Student: The target is the SUKH-3 immunity protein of a toxin-antitoxin system.

Target sequence: MGEIAVERRTVEWVSNPRDTESALSWQLERVGSAAWQDWSLKFQRMAFGYAQDSGWHDPADALRWLDHHALLHEGAVPRGALVWYQAADRIRVACSLGSGQVVGPLPSGQVGVAELSELSTDYVWSDAHFPFAH

Starting binder: MTREEMIKSEIQYLKGLLGLPEDMSDDEFYQEFRANPDAYLQEFLDSGEISEQRAKIQKVLYDNFLELLEEAGFKAN

A model of the two together, with the target as the first chain:
């Protein structure tokens, strides 16, 4: 009993180089930028402070990994969570600002803030984990 | 993890999830999966094991995986 609880508490993910508020501020400072159009996951990885060209490139690969590890959630999205949604035939990712809003490269081509309900009706969320990132 | 390792891992995961034989060859898996992906999703929806929202995301992942398999050289019979 206690061993299971300890293992759950010690199932470790390494702290990100930037905390949630710093990562969100980093993204808000870039609202309007068109430089990240097809790089939604790279944008989030860099917002959380991972400088190397590392980790998963395609959001679908990252989502698959999270799914295999039972790290995907539905329902109300907490601030700082990664939100995985469908745009056209692709999976994209944004970061939650809370209150039904997200920030990140949008399908329109620019980094922006969007209402999640207007962006997609089909999404899941996870904590901000970036396995294999540096 | 290499793309090849990820493909092998996902095939084994899907065999278990979809109730397919564990010793089915990768090619046999591809032929079965490419022919029936929507049917398997519908079974999970009908049983209540996944929500409609989750199923739509899963459909995108299934289509993406079929593309990866075809890029890796799998071909329809």
């Amino acid at each position: 009993m206690g061993e299971i609880a300890v293992e759950r508490r010690t199932v470790e993910w390494v702290s990100n180089p930037r905390d949630t508020e710093s990562a969100l501020s980093w993204q808000l400072e870039r609202v309007g930028s068109a430089a990240w159009q097809d790089w939604s996951l790279k944008f989030q990885r860099m917002a959380f402070g991972y400088a190397q060209d590392s980790g998963w490139h395609d959001p679908a690969d990252a989502l698959r990994w999270l799914d295999h590890h039972a790290l995907l959630h539905e329902g109300a999205v907490p601030r700082g969570a990664l939100v995985w949604y469908q745009a056209a035939d692709r999976i994209r990712v944004a970061c939650s600002l809370g209150s039904g809003q997200v920030v990140g490269p949008l399908p329109s081509g620019q980094v922006g803030v969007a209402e999640l309900s207007e962006l997609s009706t089909d999404y899941v969320w996870s904590d901000a984990h970036f396995p294999f990132a540096h | 993890m290499t793309r090849e390792e990820m493909i092998k891992s996902e095939i084994q995961y899907l065999k278990g999830l979809l109730g397919l034989p564990e010793d089915m060859s990768d090619d046999e898996f591809y032929q079965e999966f490419r022919a029936n992906p929507d049917a398997y999703l519908q079974e999970f929806l009908d049983s209540g094991e996944i929500s409609e929202q989750r199923a739509k995301i899963q459909k995108v992942l299934y289509d993406n995986f079929l593309e990866l398999l075809e890029e890796a050289g799998f071909k329809a019979n």

Tutor: All structures and binding changes here are computed predictions, not observations.

Student: In the binder, Tyr13 touches target His68, Gln53 touches target Asp122 and Tyr123, Arg54 pairs with target Asp67, and Ser47 has no steady partner. What happens to affinity with Y13F+S47E+Q53E+R54Q?

Tutor: Predicted affinity falls sharply, and no reliable pose emerges. Adding negative charge near an acidic surface may be responsible. The starting design remains our baseline.

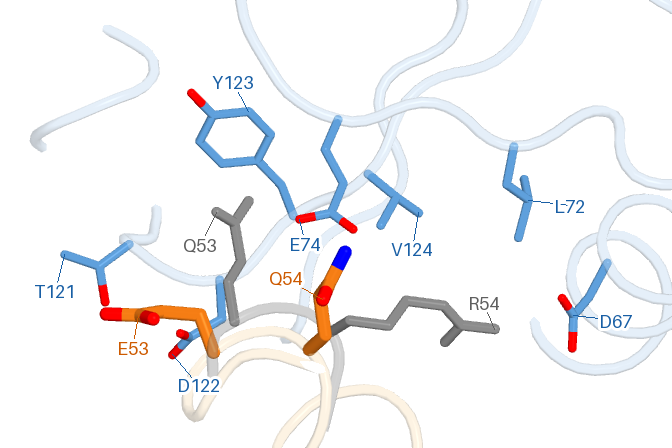
R54Q+Q53E, overlaid on the baseline pose near target Asp67 and Asp122, with old side chains gray, new ones orange and target residues blue. The close-ups each come from a single predicted structure, whose polar contacts are dashed; the text goes by what most predictions agree on, which may be fewer bonds.

Student: Binder Met1 touches target Trp56, Glu10 engages target Arg64 and His68, and binder Glu67 has no lasting contact. Would binding suffer with M1Y+E10W+Q53Y+E67W?

Tutor: Yes, predicted binding suffers. The placement is uncertain, but losing Glu10's salt bridge could contribute.

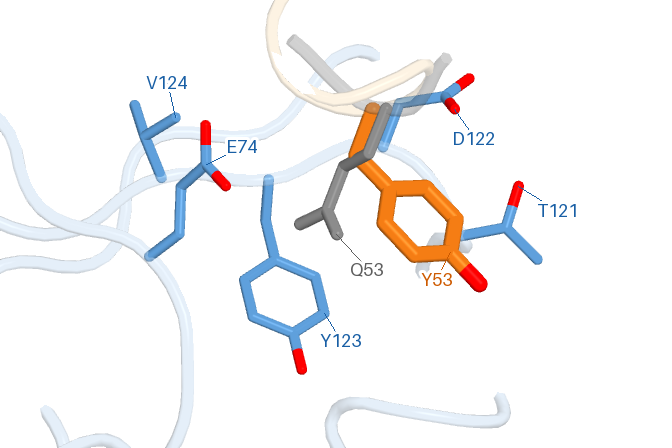
Q53Y near target Asp122 and Tyr123.

Student: Binder Gln53 hydrogen-bonds to target Tyr123's backbone, while Gln58 grazes target Asp67. Is Q53V+Q58K neutral?

Tutor: No, it's predicted to be beneficial, and becomes the baseline. Val53 rests against target Asp122, while Lys58 and Arg54 gain salt bridges to target Asp67 and Glu74, respectively. Better charge matching plausibly helps, though neither edit is isolated.

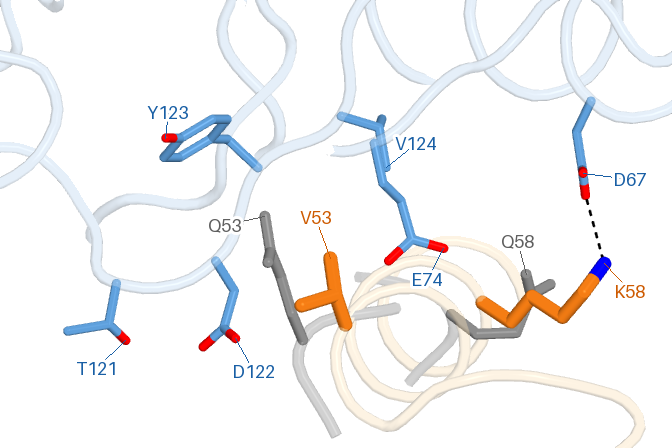
Q53V+Q58K near target Asp67, Glu74 and Asp122.

Student: Binder Glu22 and Pro37 make no steady target contact. Which way does E22P+P37R move binding?

Tutor: Neither way, by prediction. Both replacements also stay off the target, and the baseline stands.

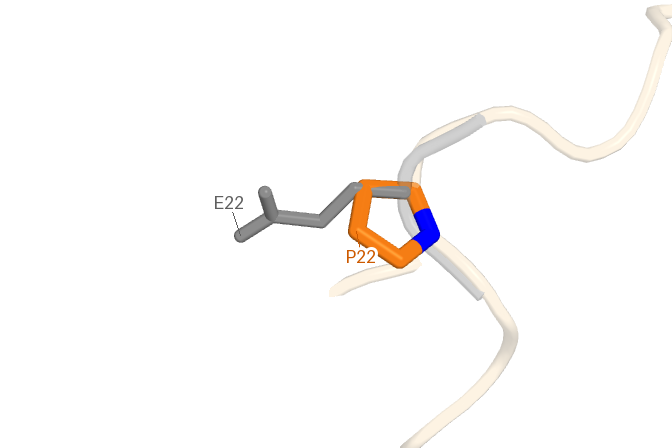
E22P, with no target residue close enough to draw.

Student: Binder Ser51 and Arg54 engage target Glu74, Val53 touches target Asp122, and Leu61 lies against target Ala60, Leu63 and Arg64. Does S51H+V53S+R54M+L61V reduce affinity?

Tutor: Yes, it greatly reduces predicted affinity. The pose shifts, Met54 touches target Glu74 without pairing charges, and the shorter Val61 loses target Ala60. Either loss could matter.

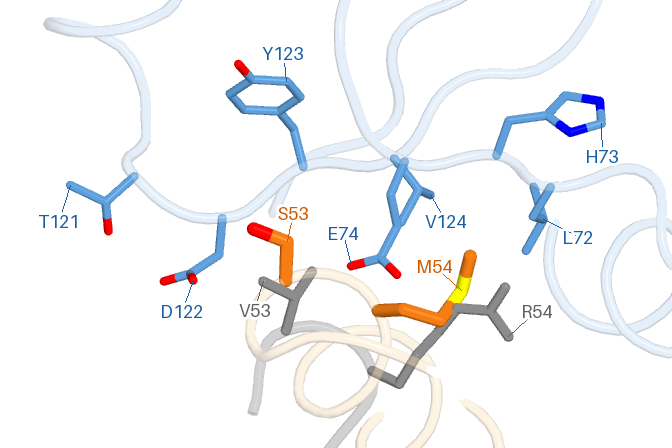
R54M+V53S near target Leu72, Glu74 and Asp122.

Student: Binder Val53 meets target Asp122, and Leu68 skims target Asp61 and Arg64. What happens with V53I+L68F?

Tutor: Modelled affinity falls. Ile53 only brushes the target, and Phe68 finds no steady partner. Isoleucine may fit less neatly than valine.

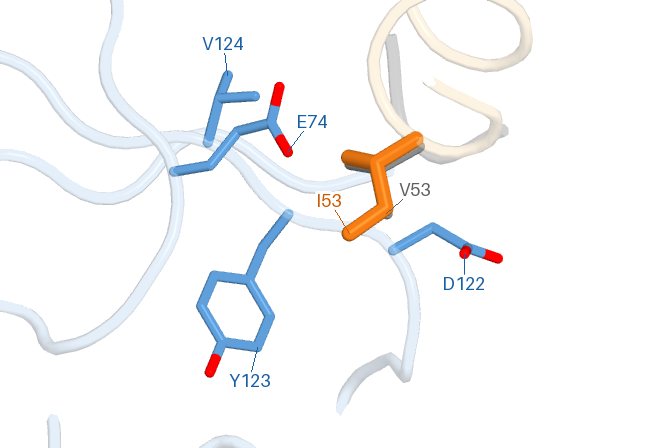
V53I near target Glu74 and Asp122.

Student: Binder Tyr13 touches target His68, and binder Asn64 hydrogen-bonds to target Arg64. Would binding suffer with Y13W+N64D?

Tutor: No, it's expected to hold steady, so the baseline stays. Trp13 keeps the histidine contact. Asp64 forms a salt bridge with target Arg64, perhaps offset by repulsion from target Asp58 and Asp61.

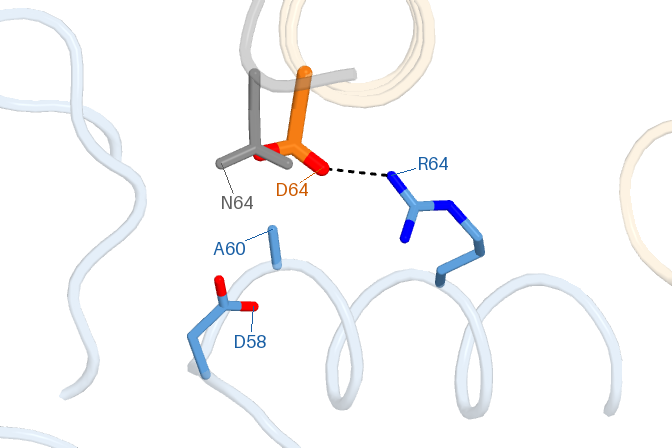
N64D near target Asp58, Ala60 and Arg64.

Student: Binder Arg54 contacts target Leu72 and Glu74, and Leu61 sits against the target helix bearing Leu63. Is R54Q+L61K neutral?

Tutor: No, it's predicted to be very detrimental, with no dependable pose. Removing a salt bridge while putting charge on a largely nonpolar patch probably hurts.

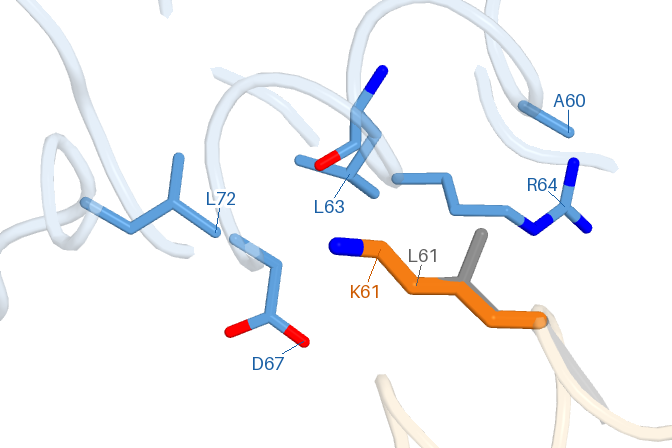
L61K, overlaid on the baseline pose near target Ala60, Leu63 and Arg64.

Student: Starting from those same contacts, which way does R54K+L61Y move binding?

Tutor: Steeply downward in the prediction, with no trustworthy placement. Lysine keeps the charge but lacks arginine's branched hydrogen-bonding tip, and tyrosine may crowd the patch.

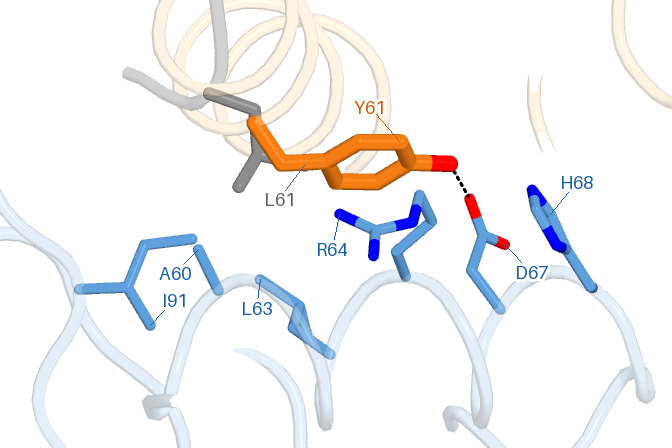
L61Y near target Ala60, Leu63 and Arg64.

Student: Binder Arg54 pairs with target Glu74, and binder Asn64 touches target Ala60 and Arg64. Does R54K+N64Y reduce affinity?

Tutor: Yes, computed affinity drops sharply. Tyr64 adds packing and a hydrogen bond to target Asp61, but Lys54 loses the salt bridge and the contacts with target Leu72. Positive charge alone may be insufficient there.

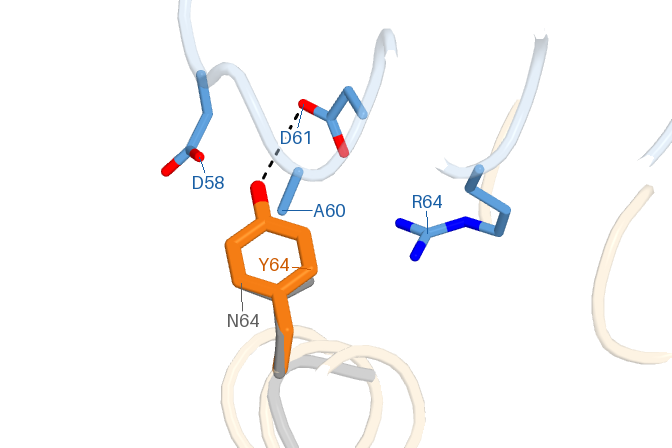
N64Y near target Asp58, Asp61 and Arg64.

Student: Binder Ser51, Val53 and Leu61 contact target Glu74, Asp122 and Leu63, respectively, while Phe65 grazes target Arg64. What happens with S51T+V53P+L61K+F65R?

Tutor: Predicted affinity plunges, and the pose is unresolved. Proline may disturb the binder's third helix, and lysine again replaces a nonpolar contact.

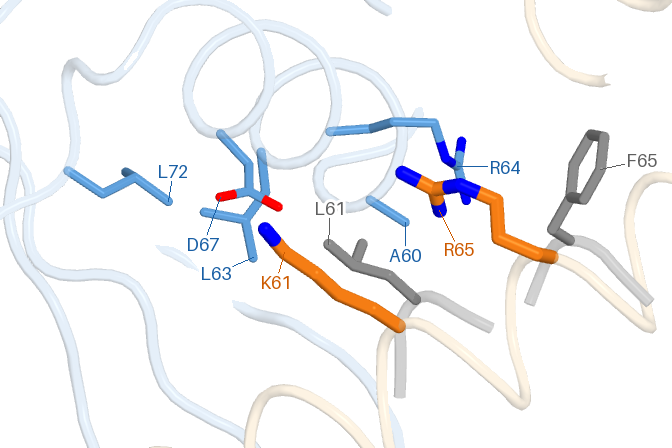
L61K+F65R, overlaid on the baseline pose near target Leu63 and Arg64.

Student: Binder Glu10 and Tyr13 both contact target His68, Arg54 holds target Glu74, and Leu61 meets target Leu63. Would binding suffer with E10W+Y13S+R54K+L61I?

Tutor: Yes, predicted binding suffers badly. Without a credible pose the cause is unclear, though contacts on two binder helices are altered together.

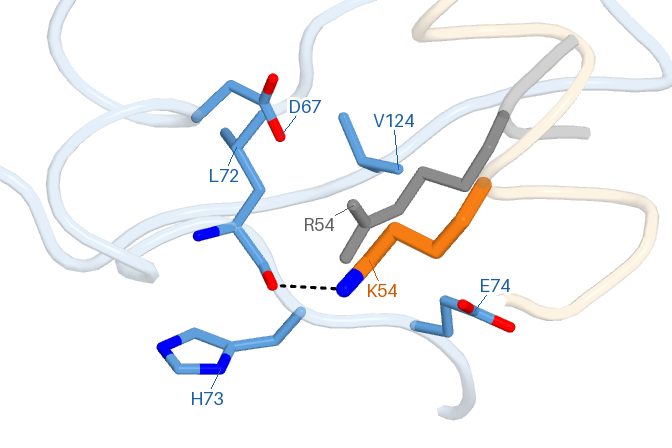
R54K near target Asp67, Leu72 and Glu74.

Student: Binder Tyr13 touches target His68, Lys56 pairs with target Asp122, Leu68 skims target Asp61, and Phe44 has no steady partner. Is Y13W+F44M+K56R+L68Q neutral?

Tutor: No, it's beneficial in the prediction, and all four edits join the baseline. Trp13 and Arg56 preserve their predecessors' contacts, and Met44 stays off the target. Gln68 gains a hydrogen bond to target Asp61, and binder Asn64 gains one to target Asp58. Amides plausibly suit this acidic edge, but no single edit can take the credit.

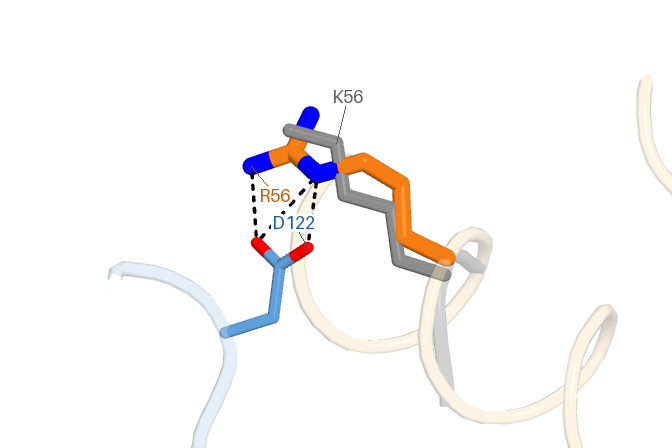
K56R beside target Asp122.

Student: Binder Arg54 now pairs with target Asp67 and Glu74, and Val60 rests on target Gln86, Arg90 and Ile91. With Trp13 and Gln68 placed as you describe, which way does W13F+R54Q+V60R+Q68L move binding?

Tutor: Downward: modelled binding deteriorates greatly, and the pose shifts. Gln54 loses both salt bridges, Arg60 keeps only target Gln86, and Leu68 cannot supply glutamine's hydrogen bond. These losses apparently outweigh Phe13's added packing against target Ile4 and Arg8.

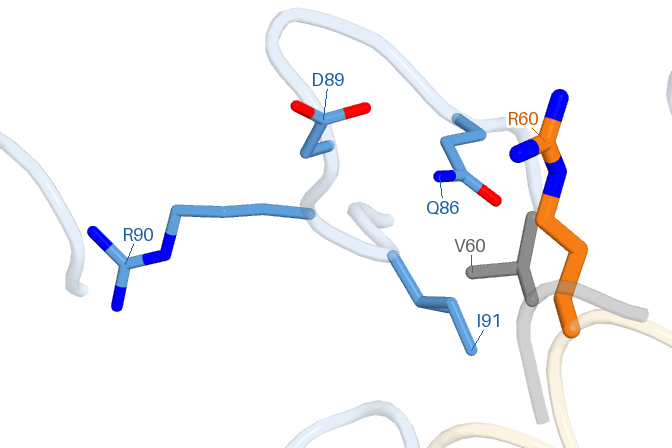
V60R near target Gln86, Arg90 and Ile91.

Student: Binder Asn64 hydrogen-bonds to target Asp58 and Arg64, while Ala76 has no lasting contact. Does N64D+A76P reduce affinity?

Tutor: No, predicted affinity stays about level, and the baseline is kept. Pro76 remains uninvolved. Asp64's attraction to target Arg64 may again be cancelled by the neighboring aspartates.

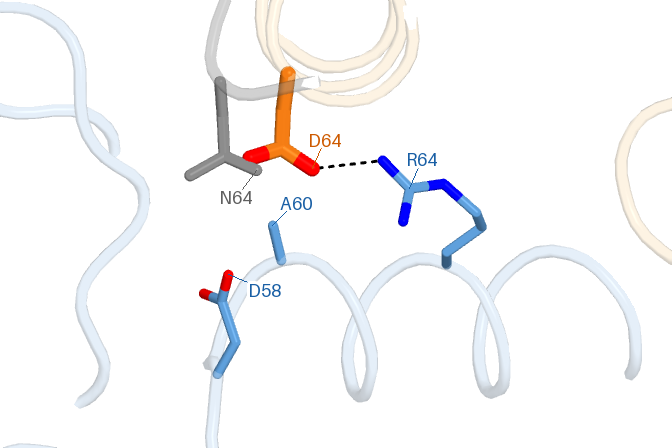
N64D beside target Asp58, Ala60 and Arg64.

Student: Binder Glu10, Arg56, Val60 and Asn64 contact target His68, Asp122, Ile91 and Asp58, respectively. What happens with E10H+R56H+V60R+N64K?

Tutor: Expected affinity falls. Lys64 pairs with target Asp58 and Arg60 hydrogen-bonds to target Gln86. However, His10 loses target His68, and His56 trades a salt bridge for a hydrogen bond, perhaps a poor exchange overall.

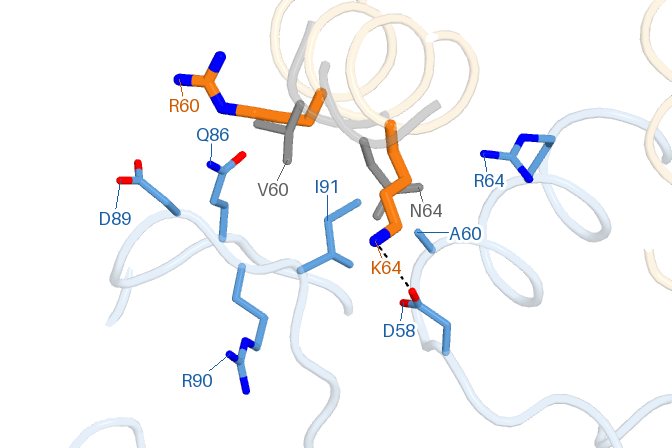
V60R+N64K near target Asp58, Gln86 and Ile91.

Student: Binder Ile57 touches target Asp122, with Glu10, Arg54 and Val60 engaged as before. Would binding suffer with E10D+R54Q+I57V+V60E?

Tutor: Yes, severely, according to the prediction. Asp10 pairs with target Arg64 and Val57 moves to target Val124, but Gln54 hardly reaches target Glu74, and Glu60 retains only target Gln86. Losing Arg54's salt bridges and Val60's packing likely contributes.

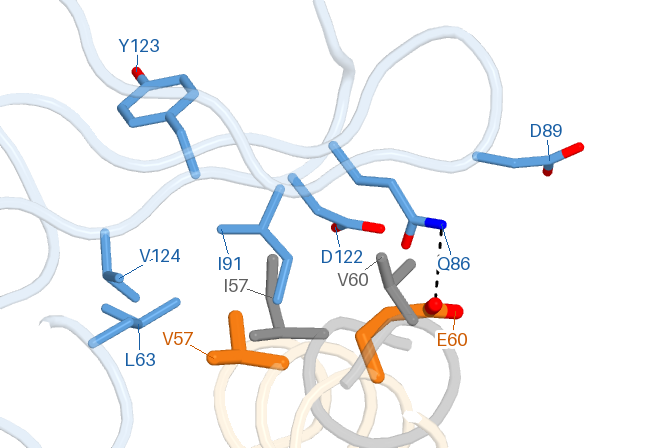
I57V+V60E near target Gln86, Ile91 and Val124.

Student: Binder Glu10 contacts target Arg64 and His68, and Val53 sits against target Asp122. Is E10A+V53I neutral?

Tutor: No, it's predicted to be detrimental. Ala10 loses the hydrogen bond to target His68, and Ile53 again makes only glancing contact, so both sites may loosen.

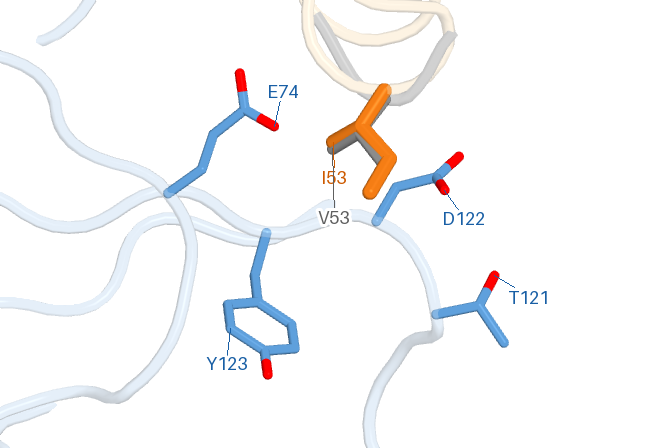
V53I near target Glu74, Thr121 and Asp122.

Student: Which design is best overall?

Tutor: The one carrying Y13W+F44M+Q53V+K56R+Q58K+L68Q, predicted to bind far better than the start, with a confidently modelled interface.

Its sequence: MTREEMIKSEIQWLKGLLGLPEDMSDDEFYQEFRANPDAYLQEMLDSGEISEVRARIKKVLYDNFLEQLEEAGFKAN

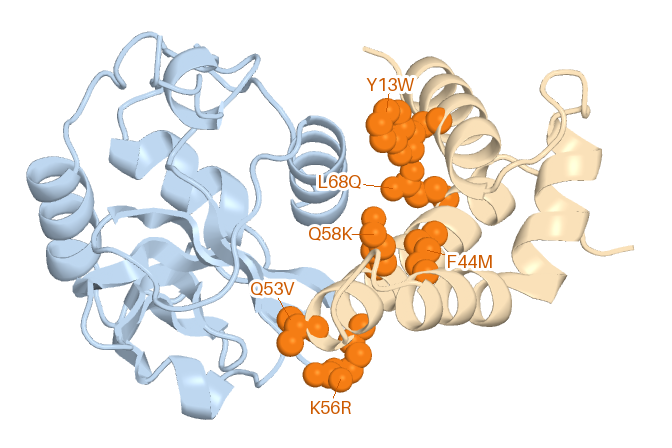
The final complex, with the target pale blue, the binder pale orange and side chains that differ from the start as orange spheres.

Student: What does this target want from a binder?

Tutor: The predictions favor a third helix that offers positive charges to the target's acids: Arg54 to Asp67 and Glu74, Arg56 to Asp122, and Lys58 to Asp67. Among them sit aliphatic side chains, with Val53 and Ile57 against target Asp122, Val60 against target Ile91, and Leu61 against target Ala60 and Leu63.

Around that core, they favor binder Asn64 and Gln68 hydrogen-bonding to target Asp58 and Asp61, Ser51 reaching target Glu74, and Glu10 plus an aromatic residue at binder position 13 meeting target His68. Aspartate appears tolerated at binder position 64.

Above all, they argue against replacing binder Arg54 or Leu61, even conservatively, since every such variant fares far worse. They also disfavor charge at binder position 60 and isoleucine at 53. These edits always come with others, so each preference remains an inference.